A minibinder on glycine cleavage system protein H, substitution by substitution

The chemical problem at this site is that two kinds of surface lie side by side. Strands offer nonpolar side chains and backbone groups able to hydrogen bond, while lysines and an arginine spread positive charge around them, with little negative charge in between. A binder has to bury greasy side chains against the first without leaving the second unanswered. The target is glycine cleavage system protein H from Candidatus Bathyarchaeota archaeon, a protein whose family shuttles a lipoyl-bound intermediate between the enzymes of glycine breakdown. All structures and binding effects described here are computed predictions; none has been measured.

Target sequence: MVKIDEYDFPDDLYYTSDHLWIRVEDDKFRVGLDDFGAKAAGKILIVRFKPANSKIEAKKPFGTVESAKWVSGLTLPFTCTIIEVNEALKKKPSLINEDPYNQGWMIVVKPEDINAALKTLYHGESLASWAREDIKKRLKK
Starting binder, 66 residues: GSMEDLIKMMKEFRKALDGKDREEFIRQYKELKAQGLSEQDIYFELLHRFQDKFNEFYPEYRKRNQ

Computed backbone of the complex, before any changes:
């Protein structure tokens, strides 16, 4: 577990620069909003995702997350296909805030090239240094 | 449903933009439509491209509509 201020970053996960966590599950990735992203957004009121079987090009939006104070488009830095969306979030989007790393998962995707996709993500030695500097930057702005 | 709500919200956002930004929004909408994107995909893309300005608009929109 990497812990920076009040934010937890399970160190067995990979992370995008936009605070999405990624758990590798064989040839698929489970994707959610990390602890910092969930806390920074505030209570999540609405989520919208493209449906299962959608092809998502790198850096193109696959959905949105909405709170009372802002909306964020959701992107991944790699090309993939959505395999599954978490339908529980239609009824209780606040699961993202309450349990970001388990019940709050958003989508399962199959990356076009797993090894290339993993190279776009923070993990291991790069996780703590990236997260510390990124959070510092985001909170001071 | 909720996609219709997103489209309604994005149309209100377009109306709230000033002239230059509104013209650019409309120009990009037309380009994405010419590429064959669905309305859903167009508005996901436009929200992403205009996210900073959208978030200047969004808090007041949310108060007024919820």
């Amino acid at each position: 577990m990497v812990k920076i201020d009040e934010y937890d970053f399970p160190d067995d996960l990979y992370y995008t620069s936009d605070h999405l966590w990624i758990r590798v599950e064989d040839d698929k990735f489970r994707v959610g909003l990390d602890d910092f992203g969930a806390k920074a957004a505030g209570k999540i009121l609405i989520v919208r995702f493209k449906p299962a079987n959608s092809k998502i090009e790198a850096k193109k939006p696959f959905g949105t997350v909405e709170s009372a104070k802002w909306v964020s488009g959701l992107t991944l830095p790699f090309t993939c296909t959505i395999i599954e969306v978490n339908e529980a979030l239609k009824k209780k989007p606040s699961l993202i805030n309450e349990d970001p790393y388990n019940q709050g998962w958003m989508i399962v995707v199959k990356p076009e090239d797993i090894n290339a996709a993993l190279k776009t993500l923070y993990h291991g030695e790069s996780l703590a240094s990236w997260a510390r500097e990124d959070i510092k930057k985001r909170l001071k702005k | 449903g909720s996609m219709e709500d997103l489209i309604k919200m994005m149309k209100e956002f377009r109306k709230a933009l000033d002239g230059k930004d509104r013209e650019e929004f409309i120009r990009q909408y037309k380009e994405l439509k010419a590429q064959g994107l669905s309305e859903q995909d167009i508005y996901f893309e436009l929200l992403h491209r205009f996210q900073d300005k959208f978030n200047e608009f969004y808090p007041e929109y949310r108060k007024r509509n919820q």

On the target, the nonpolar part of the site includes F49, F62, W70 and V71, the positive charges include R48, K50, K60 and K69, and the acid is E66. The starting binder meets them mostly with helix 3, which runs from F44 past Y58 to R62, while S2 and L6 on helix 1 reach R48. Each trial below changes one binder residue in the current lead, the best design up to that point.

Trial 1 is N55H. N55 sits in the middle of helix 3, where it packs against target W70 and its side chain hydrogen bonds to the backbone of V71. Here N55H is examined. Binding to the target is predicted to be greatly diminished by it, and the starting design remains the current lead. The model finds no reliable placement for the variant, so there are no new contacts to read. A plausible reason is that the histidine ring is bulkier than asparagine's compact amide and does not replace it well.

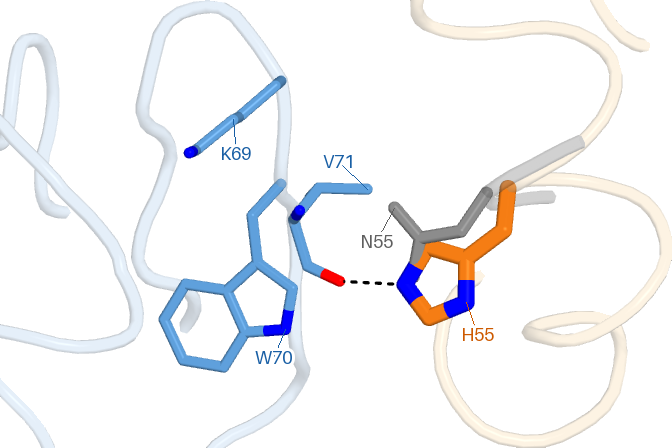
Close-up of N55H, with the old side chain in gray, the new one in orange and target residues K69, W70 and V71 in blue. Only one of the repeated predictions is pictured each time, with dashes for its possible hydrogen bonds; the text follows the consensus of the predictions, so the two can differ.

Trial 2 is L47V, one helical turn or so before N55. L47 packs against target T64 and V71. According to the structural model, L47V increases binding to the target, a plain gain, and the variant becomes the current lead. V47 keeps T64 but gives up V71. Elsewhere, F44 now also packs against F49 and F62, and the backbone of G1 hydrogen bonds to R48. The smaller side chain may leave its neighbor F44 more freedom to settle among the nonpolar residues.

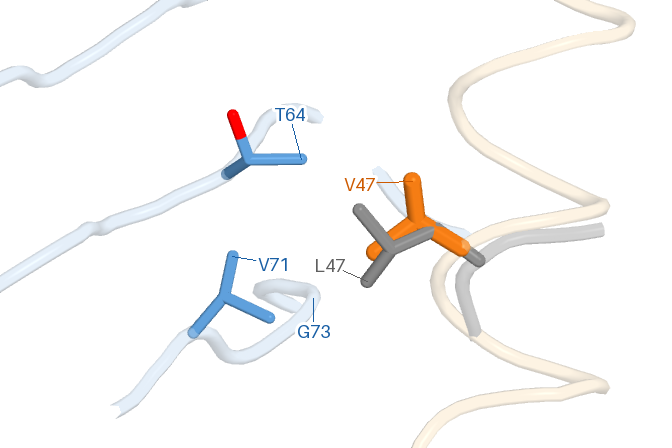
Close-up of L47V, with target residues T64, V71 and G73.

Trial 3 is D52G, on helix 3. D52 has no lasting contact with the target. The interaction between the target and the D52G variant is predicted to be essentially unaffected, so the current lead stays. G52 makes no lasting contact either. V47 regains V71, but the S2 backbone hydrogen bond to R48 disappears, as do the salt bridges from D41 to K50 and from E45 to K60. A residue that does not touch the target has little to lose directly; why the missing salt bridges cost so little is not clear from the contacts.

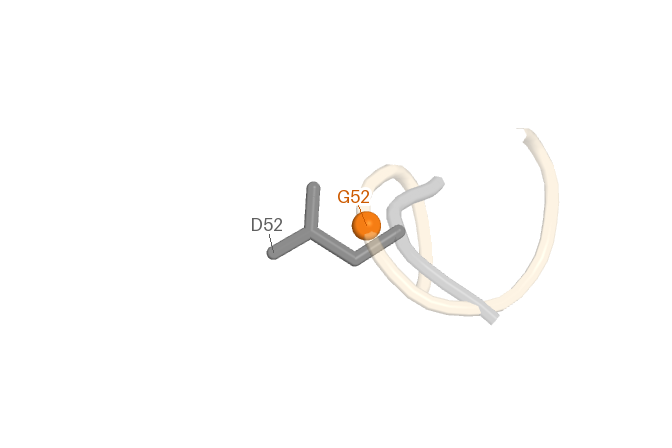
Close-up of D52G, where no target residue lies close enough to be drawn.

Trial 4 is N55F. In the current lead, N55 packs against V71 and its side chain hydrogen bonds to the backbone of that same residue. Here's the takeaway for N55F: predicted binding deteriorates sharply, and the current lead stands. Again the model cannot place the variant with confidence. Phenylalanine is larger than asparagine and its side chain cannot hydrogen bond, so it probably cannot do the job the amide does against V71.

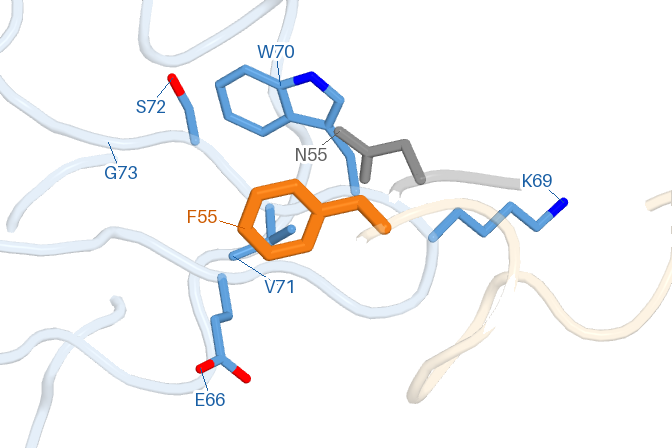
Close-up of N55F, laid onto the pose of the earlier design, with target residues E66, K69, W70, V71, S72 and G73.

Trial 5 is Q51M. The Q51 side chain hydrogen bonds to S72 and to the backbone of G73, and it packs against S72 as well. Scored Q51M. Verdict: neutral, as predicted, with no change of lead. M51 still packs against S72 but has lost both hydrogen bonds. Y43 now packs against R48 and T64 and hydrogen bonds to E66, while the S2 backbone bond to R48 and the D41–K50 and E45–K60 salt bridges vanish. Methionine is close to glutamine in size, which may be why the packing survives; the new Y43 contacts may make up for some of the losses.

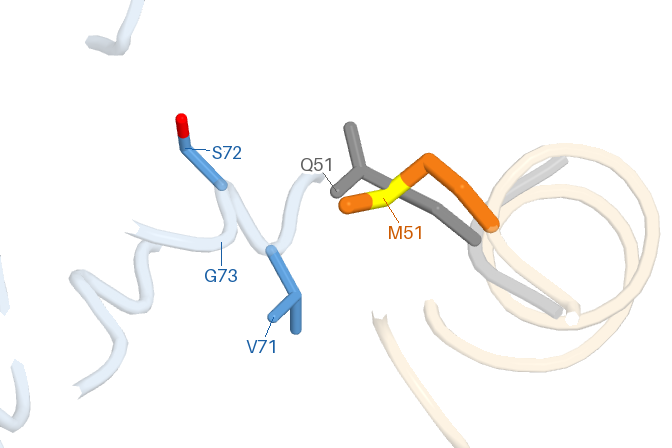
Close-up of Q51M, with target residues V71, S72 and G73.

Trial 6 is F44W. F44 is the binder's broadest contact, packing against R48, F49, K50, P61, F62, G63 and T64. Here F44W is examined. Binding to the target is predicted to be greatly diminished by it, and the lead is unchanged. W44 holds on to R48, K50, G63 and T64 but loses F49, P61 and F62. E45 also leaves P61, V47 leaves T64, and the salt bridge from R62 to E66 breaks. Tryptophan is nonpolar and aromatic too, so its extra size is the likelier fault.

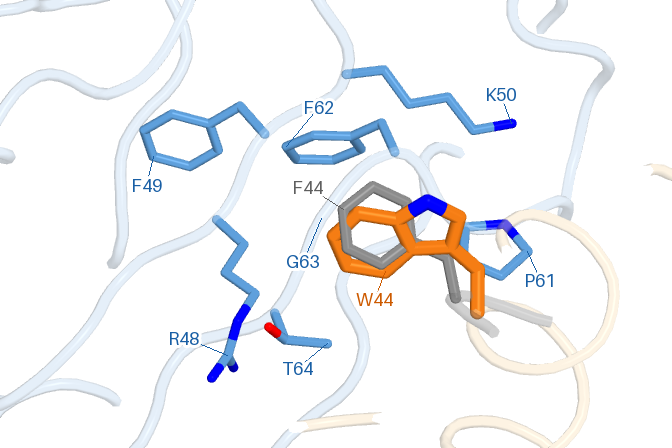
Close-up of F44W, with target residues R48, F49, K50, P61, F62, G63 and T64.

Trial 7 is Q40F, near the start of helix 3. Q40 makes only slight contact with F49, K50 and P51. According to the structural model, Q40F decreases binding to the target by a large margin, and the current lead is kept. F40 has a slight contact with R48 and nothing more. Y43 gains T64 and a hydrogen bond to E66, and Y58 gains A68, but Q51 loses S72 altogether and the G1 backbone bond to R48 goes. A large nonpolar ring that finds no real packing is a poor exchange for a polar side chain, though this may not account for the whole drop.

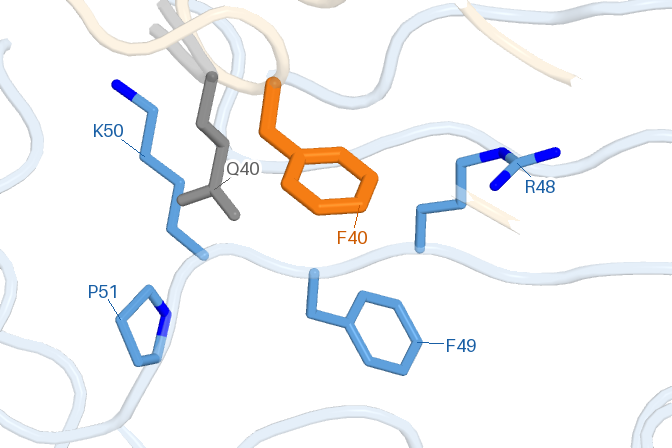
Close-up of Q40F, with target residues R48, F49, K50 and P51.

Trial 8 is Y58F. Y58, late in helix 3, packs against E66, S67, K69 and W70, and its side chain hydrogen bonds to E66 and to the backbone of S67. The interaction between the target and the Y58F variant is predicted to be about as strong as before, and the lead does not change. F58 gives up both hydrogen bonds but packs against E66, A68, K69, W70 and V71. Elsewhere, the G1 backbone bond to R48, the F44 contact with F62 and the V47 contact with T64 are lost. The substitution removes only a hydroxyl, so the aromatic ring probably matters more here than the polar group on it.

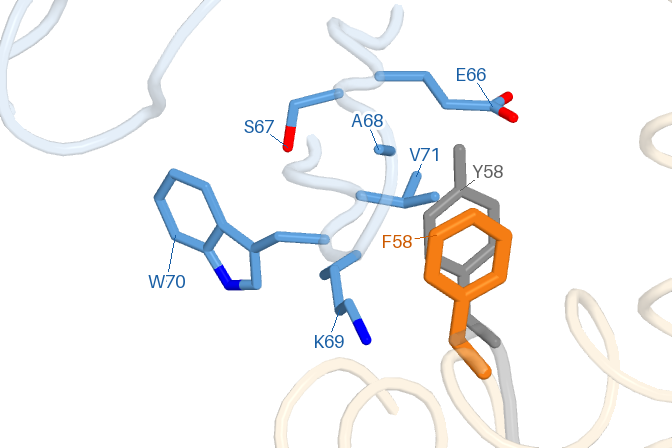
Close-up of Y58F, with target residues E66, S67, A68, K69, W70 and V71.

Trial 9 is N55W, which returns to the asparagine that packs against V71 and hydrogen bonds to its backbone. Here's the takeaway for N55W: predicted binding deteriorates badly, and the current lead holds. No trustworthy placement emerges for this variant either. Tryptophan is far larger than asparagine, and size is a likely obstacle, as it may be for the other rings tried here.

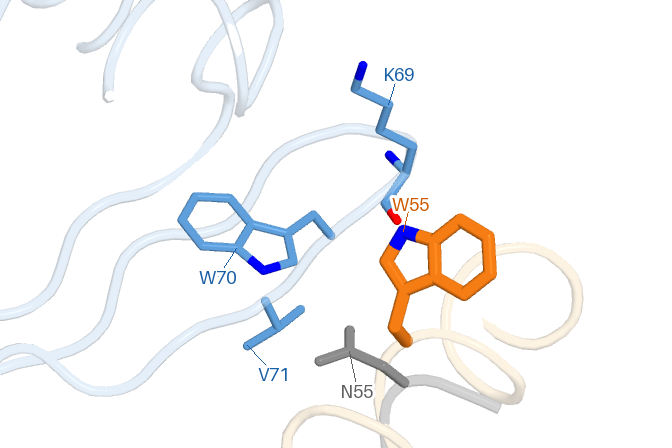
Close-up of N55W, with target residues K69, W70 and V71.

Trial 10 is S2D, at the start of the binder. S2 meets the target through its backbone, which hydrogen bonds to R48. Scored S2D. Verdict: neutral by prediction, and the lead stays put. D2 forms a salt bridge with R48, and Y43 gains R48, T64 and a hydrogen bond to E66. Against that, the G1 backbone bond to R48 and the D41–K50 and E45–K60 salt bridges are lost. The negative charge suits arginine, but the gain may be offset by the charge pairs that go missing elsewhere.

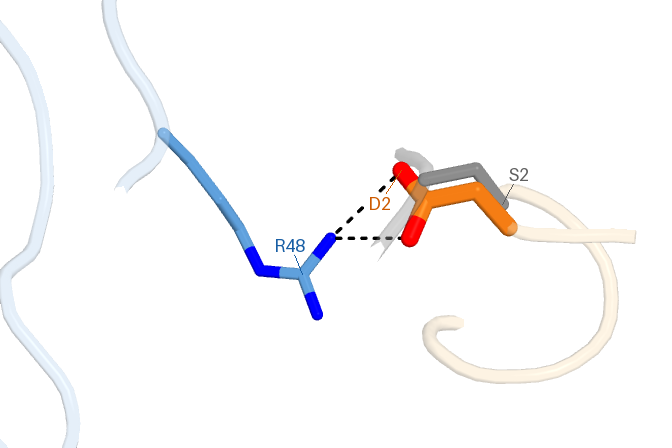
Close-up of S2D, with target residue R48.

Trial 11 is D5K, also on helix 1. D5 has only a slight contact with R48. Here D5K is examined. Binding to the target is predicted to be enhanced by it, a plain gain, and the variant, which still carries L47V, becomes the current lead. K5 has the same slight contact with R48. Meanwhile the G1 backbone bond to R48, the N55 packing on V71 and the R62–E66 salt bridge all drop out. The contacts do not explain this gain: a lysine beside an arginine would not be expected to attract it.

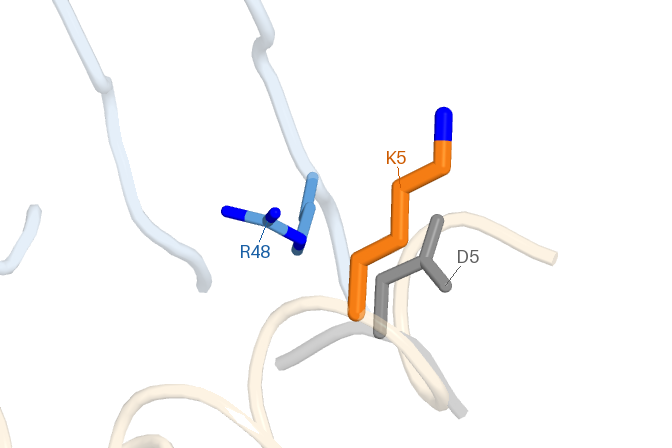
Close-up of D5K, with target residue R48.

Trial 12 is F54Y, in helix 3 next to N55. F54 packs against V71. According to the structural model, F54Y decreases binding to the target heavily, and the current lead remains. Y54 still packs against V71, and no other contact is seen to change. The added hydroxyl brings polarity to a spot facing a nonpolar valine, which may be unwelcome, but the contacts alone do not account for so large a loss.

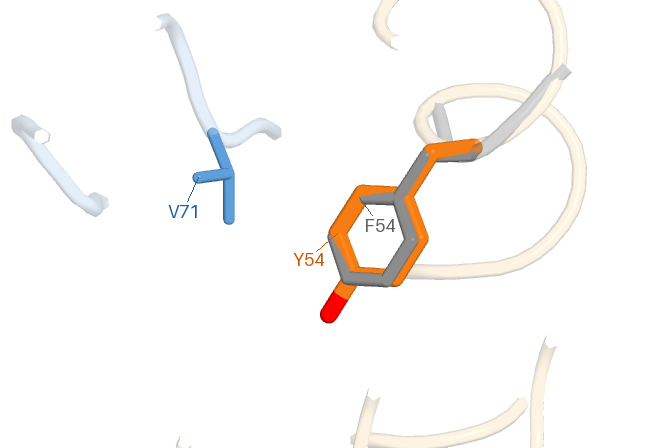
Close-up of F54Y, with target residue V71.

Trial 13 is Y58R. Y58 packs against E66, K69, W70 and V71, and its side chain hydrogen bonds to E66 and to the backbone of S67. The interaction between the target and the Y58R variant suffers greatly, by prediction, and the lead is retained. R58 has little more than a glancing contact with K69, and the whole binder shifts. M9 now packs against I46 and E66, and F13 against V71, while the S2 backbone bond to R48 and the Q51 hydrogen bond to S72 are lost. Arginine lacks the aromatic ring and brings positive charge near a lysine, a likely reason for the loss.

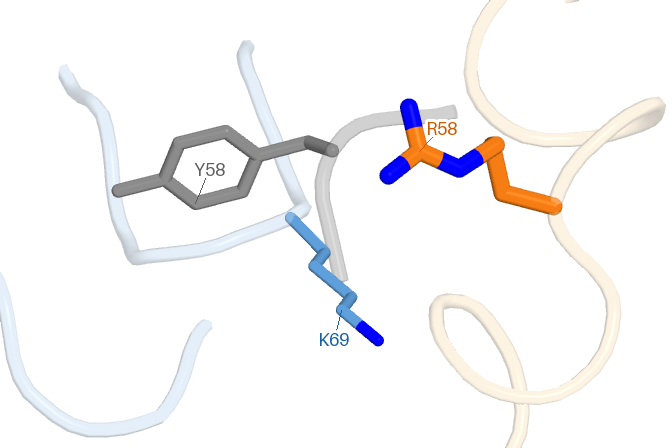
Close-up of Y58R, with the old binder laid onto the new pose and target residue K69 drawn.

Trial 14 is V47N. V47 packs against T64. Here's the takeaway for V47N: predicted binding deteriorates by a wide margin, and the current lead survives. N47 makes only faint contacts with T64, V71 and G73. S2 gains packing on R48, but F44 loses F62, E45 loses P61 and Q51 loses its hydrogen bond to S72. A polar amide is probably a poor substitute for a nonpolar side chain at this position.

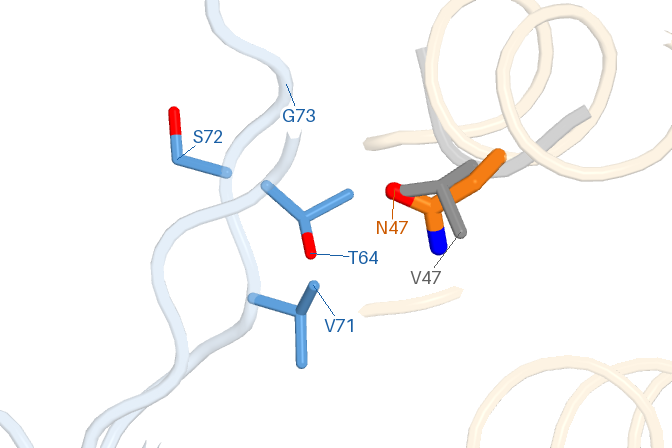
Close-up of V47N, with target residues T64, V71, S72 and G73.

Trial 15 is F54L, at the position where phenylalanine packs against V71. Scored F54L. Verdict: gain, a plain one by prediction, and the variant becomes the current lead, now carrying L47V, D5K and F54L. L54 packs against V71 just as the phenylalanine does, and the salt bridge between R62 and E66 returns. Leucine keeps the position nonpolar with a smaller side chain, which may suit the valine better.

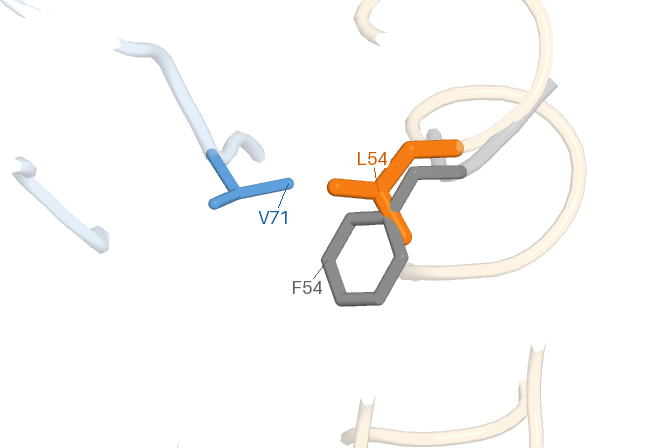
Close-up of F54L, with target residue V71.

Trial 16 is Q51E. Q51 packs against S72 and its side chain hydrogen bonds to S72 and to the backbone of G73. Here Q51E is examined. Binding to the target is predicted to be practically unaffected by it, and the lead does not move. E51 keeps all three interactions. Glutamate is nearly the same size as glutamine, and its negative charge appears to bring neither clear benefit nor harm.

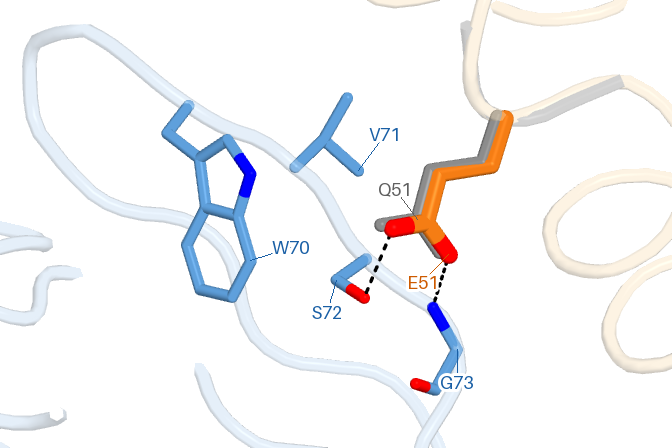
Close-up of Q51E, with target residues W70, V71, S72 and G73.

Trial 17 is L6F, on helix 1. L6 packs against R48. According to the structural model, L6F decreases binding to the target severely, and the current lead stays in place. F6 packs against R48 and also T64, yet F44 loses F62 and R62 loses its salt bridge with E66. The bulkier ring may gain its own contact at the expense of its neighbors'.

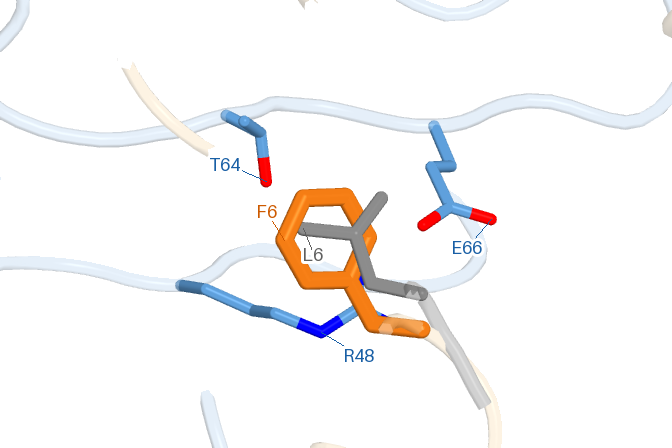
Close-up of L6F, with target residues R48, T64 and E66.

That is the last trial, and the best design overall is the lead from trial 15, which combines L47V, D5K and F54L. It is predicted to bind far better than the starting design.

Final binder: GSMEKLIKMMKEFRKALDGKDREEFIRQYKELKAQGLSEQDIYFELVHRFQDKLNEFYPEYRKRNQ

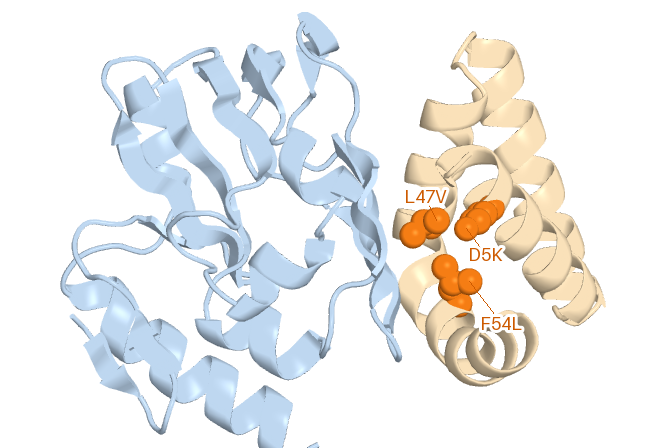
The whole final complex, with the target in pale blue, the binder in pale orange and the side chains that differ from the start as orange spheres.

What the predictions favor is a helix 3 that presents nonpolar side chains of the right size, with polar groups only where they have a partner. Position 44 carries the widest contact, reaching from R48 to T64, and favors phenylalanine; tryptophan is predicted to be much worse. Position 47 favors a small nonpolar side chain against T64, with valine ahead of leucine and asparagine far behind. Position 54 should be nonpolar against V71, with leucine ahead of phenylalanine; tyrosine is best avoided.

Position 55 favors asparagine, which hydrogen bonds to the backbone of V71, and every ring tried there is predicted to be much worse. Position 58 wants an aromatic ring against K69 and W70. Tyrosine and phenylalanine come out about equal, and arginine fares badly. Position 51 is more forgiving, since glutamine, methionine and glutamate all keep contact with S72 at similar predicted strength.

On helix 1, leucine at position 6 is favored over phenylalanine, and position 2 accepts serine or aspartate near R48. Lysine at position 5 is favored over aspartate, for reasons the contacts do not reveal. Phenylalanine at position 40 is worth avoiding, while position 52 tolerates glycine.

In the final model, D41 pairs with K50, E45 with K60 and R62 with E66. These pairings make sense for the charges on the target, but none of the three residues has been substituted, and several variants lose one or more of the pairs without a predicted penalty. They are reasonable to keep, though their value remains unproven.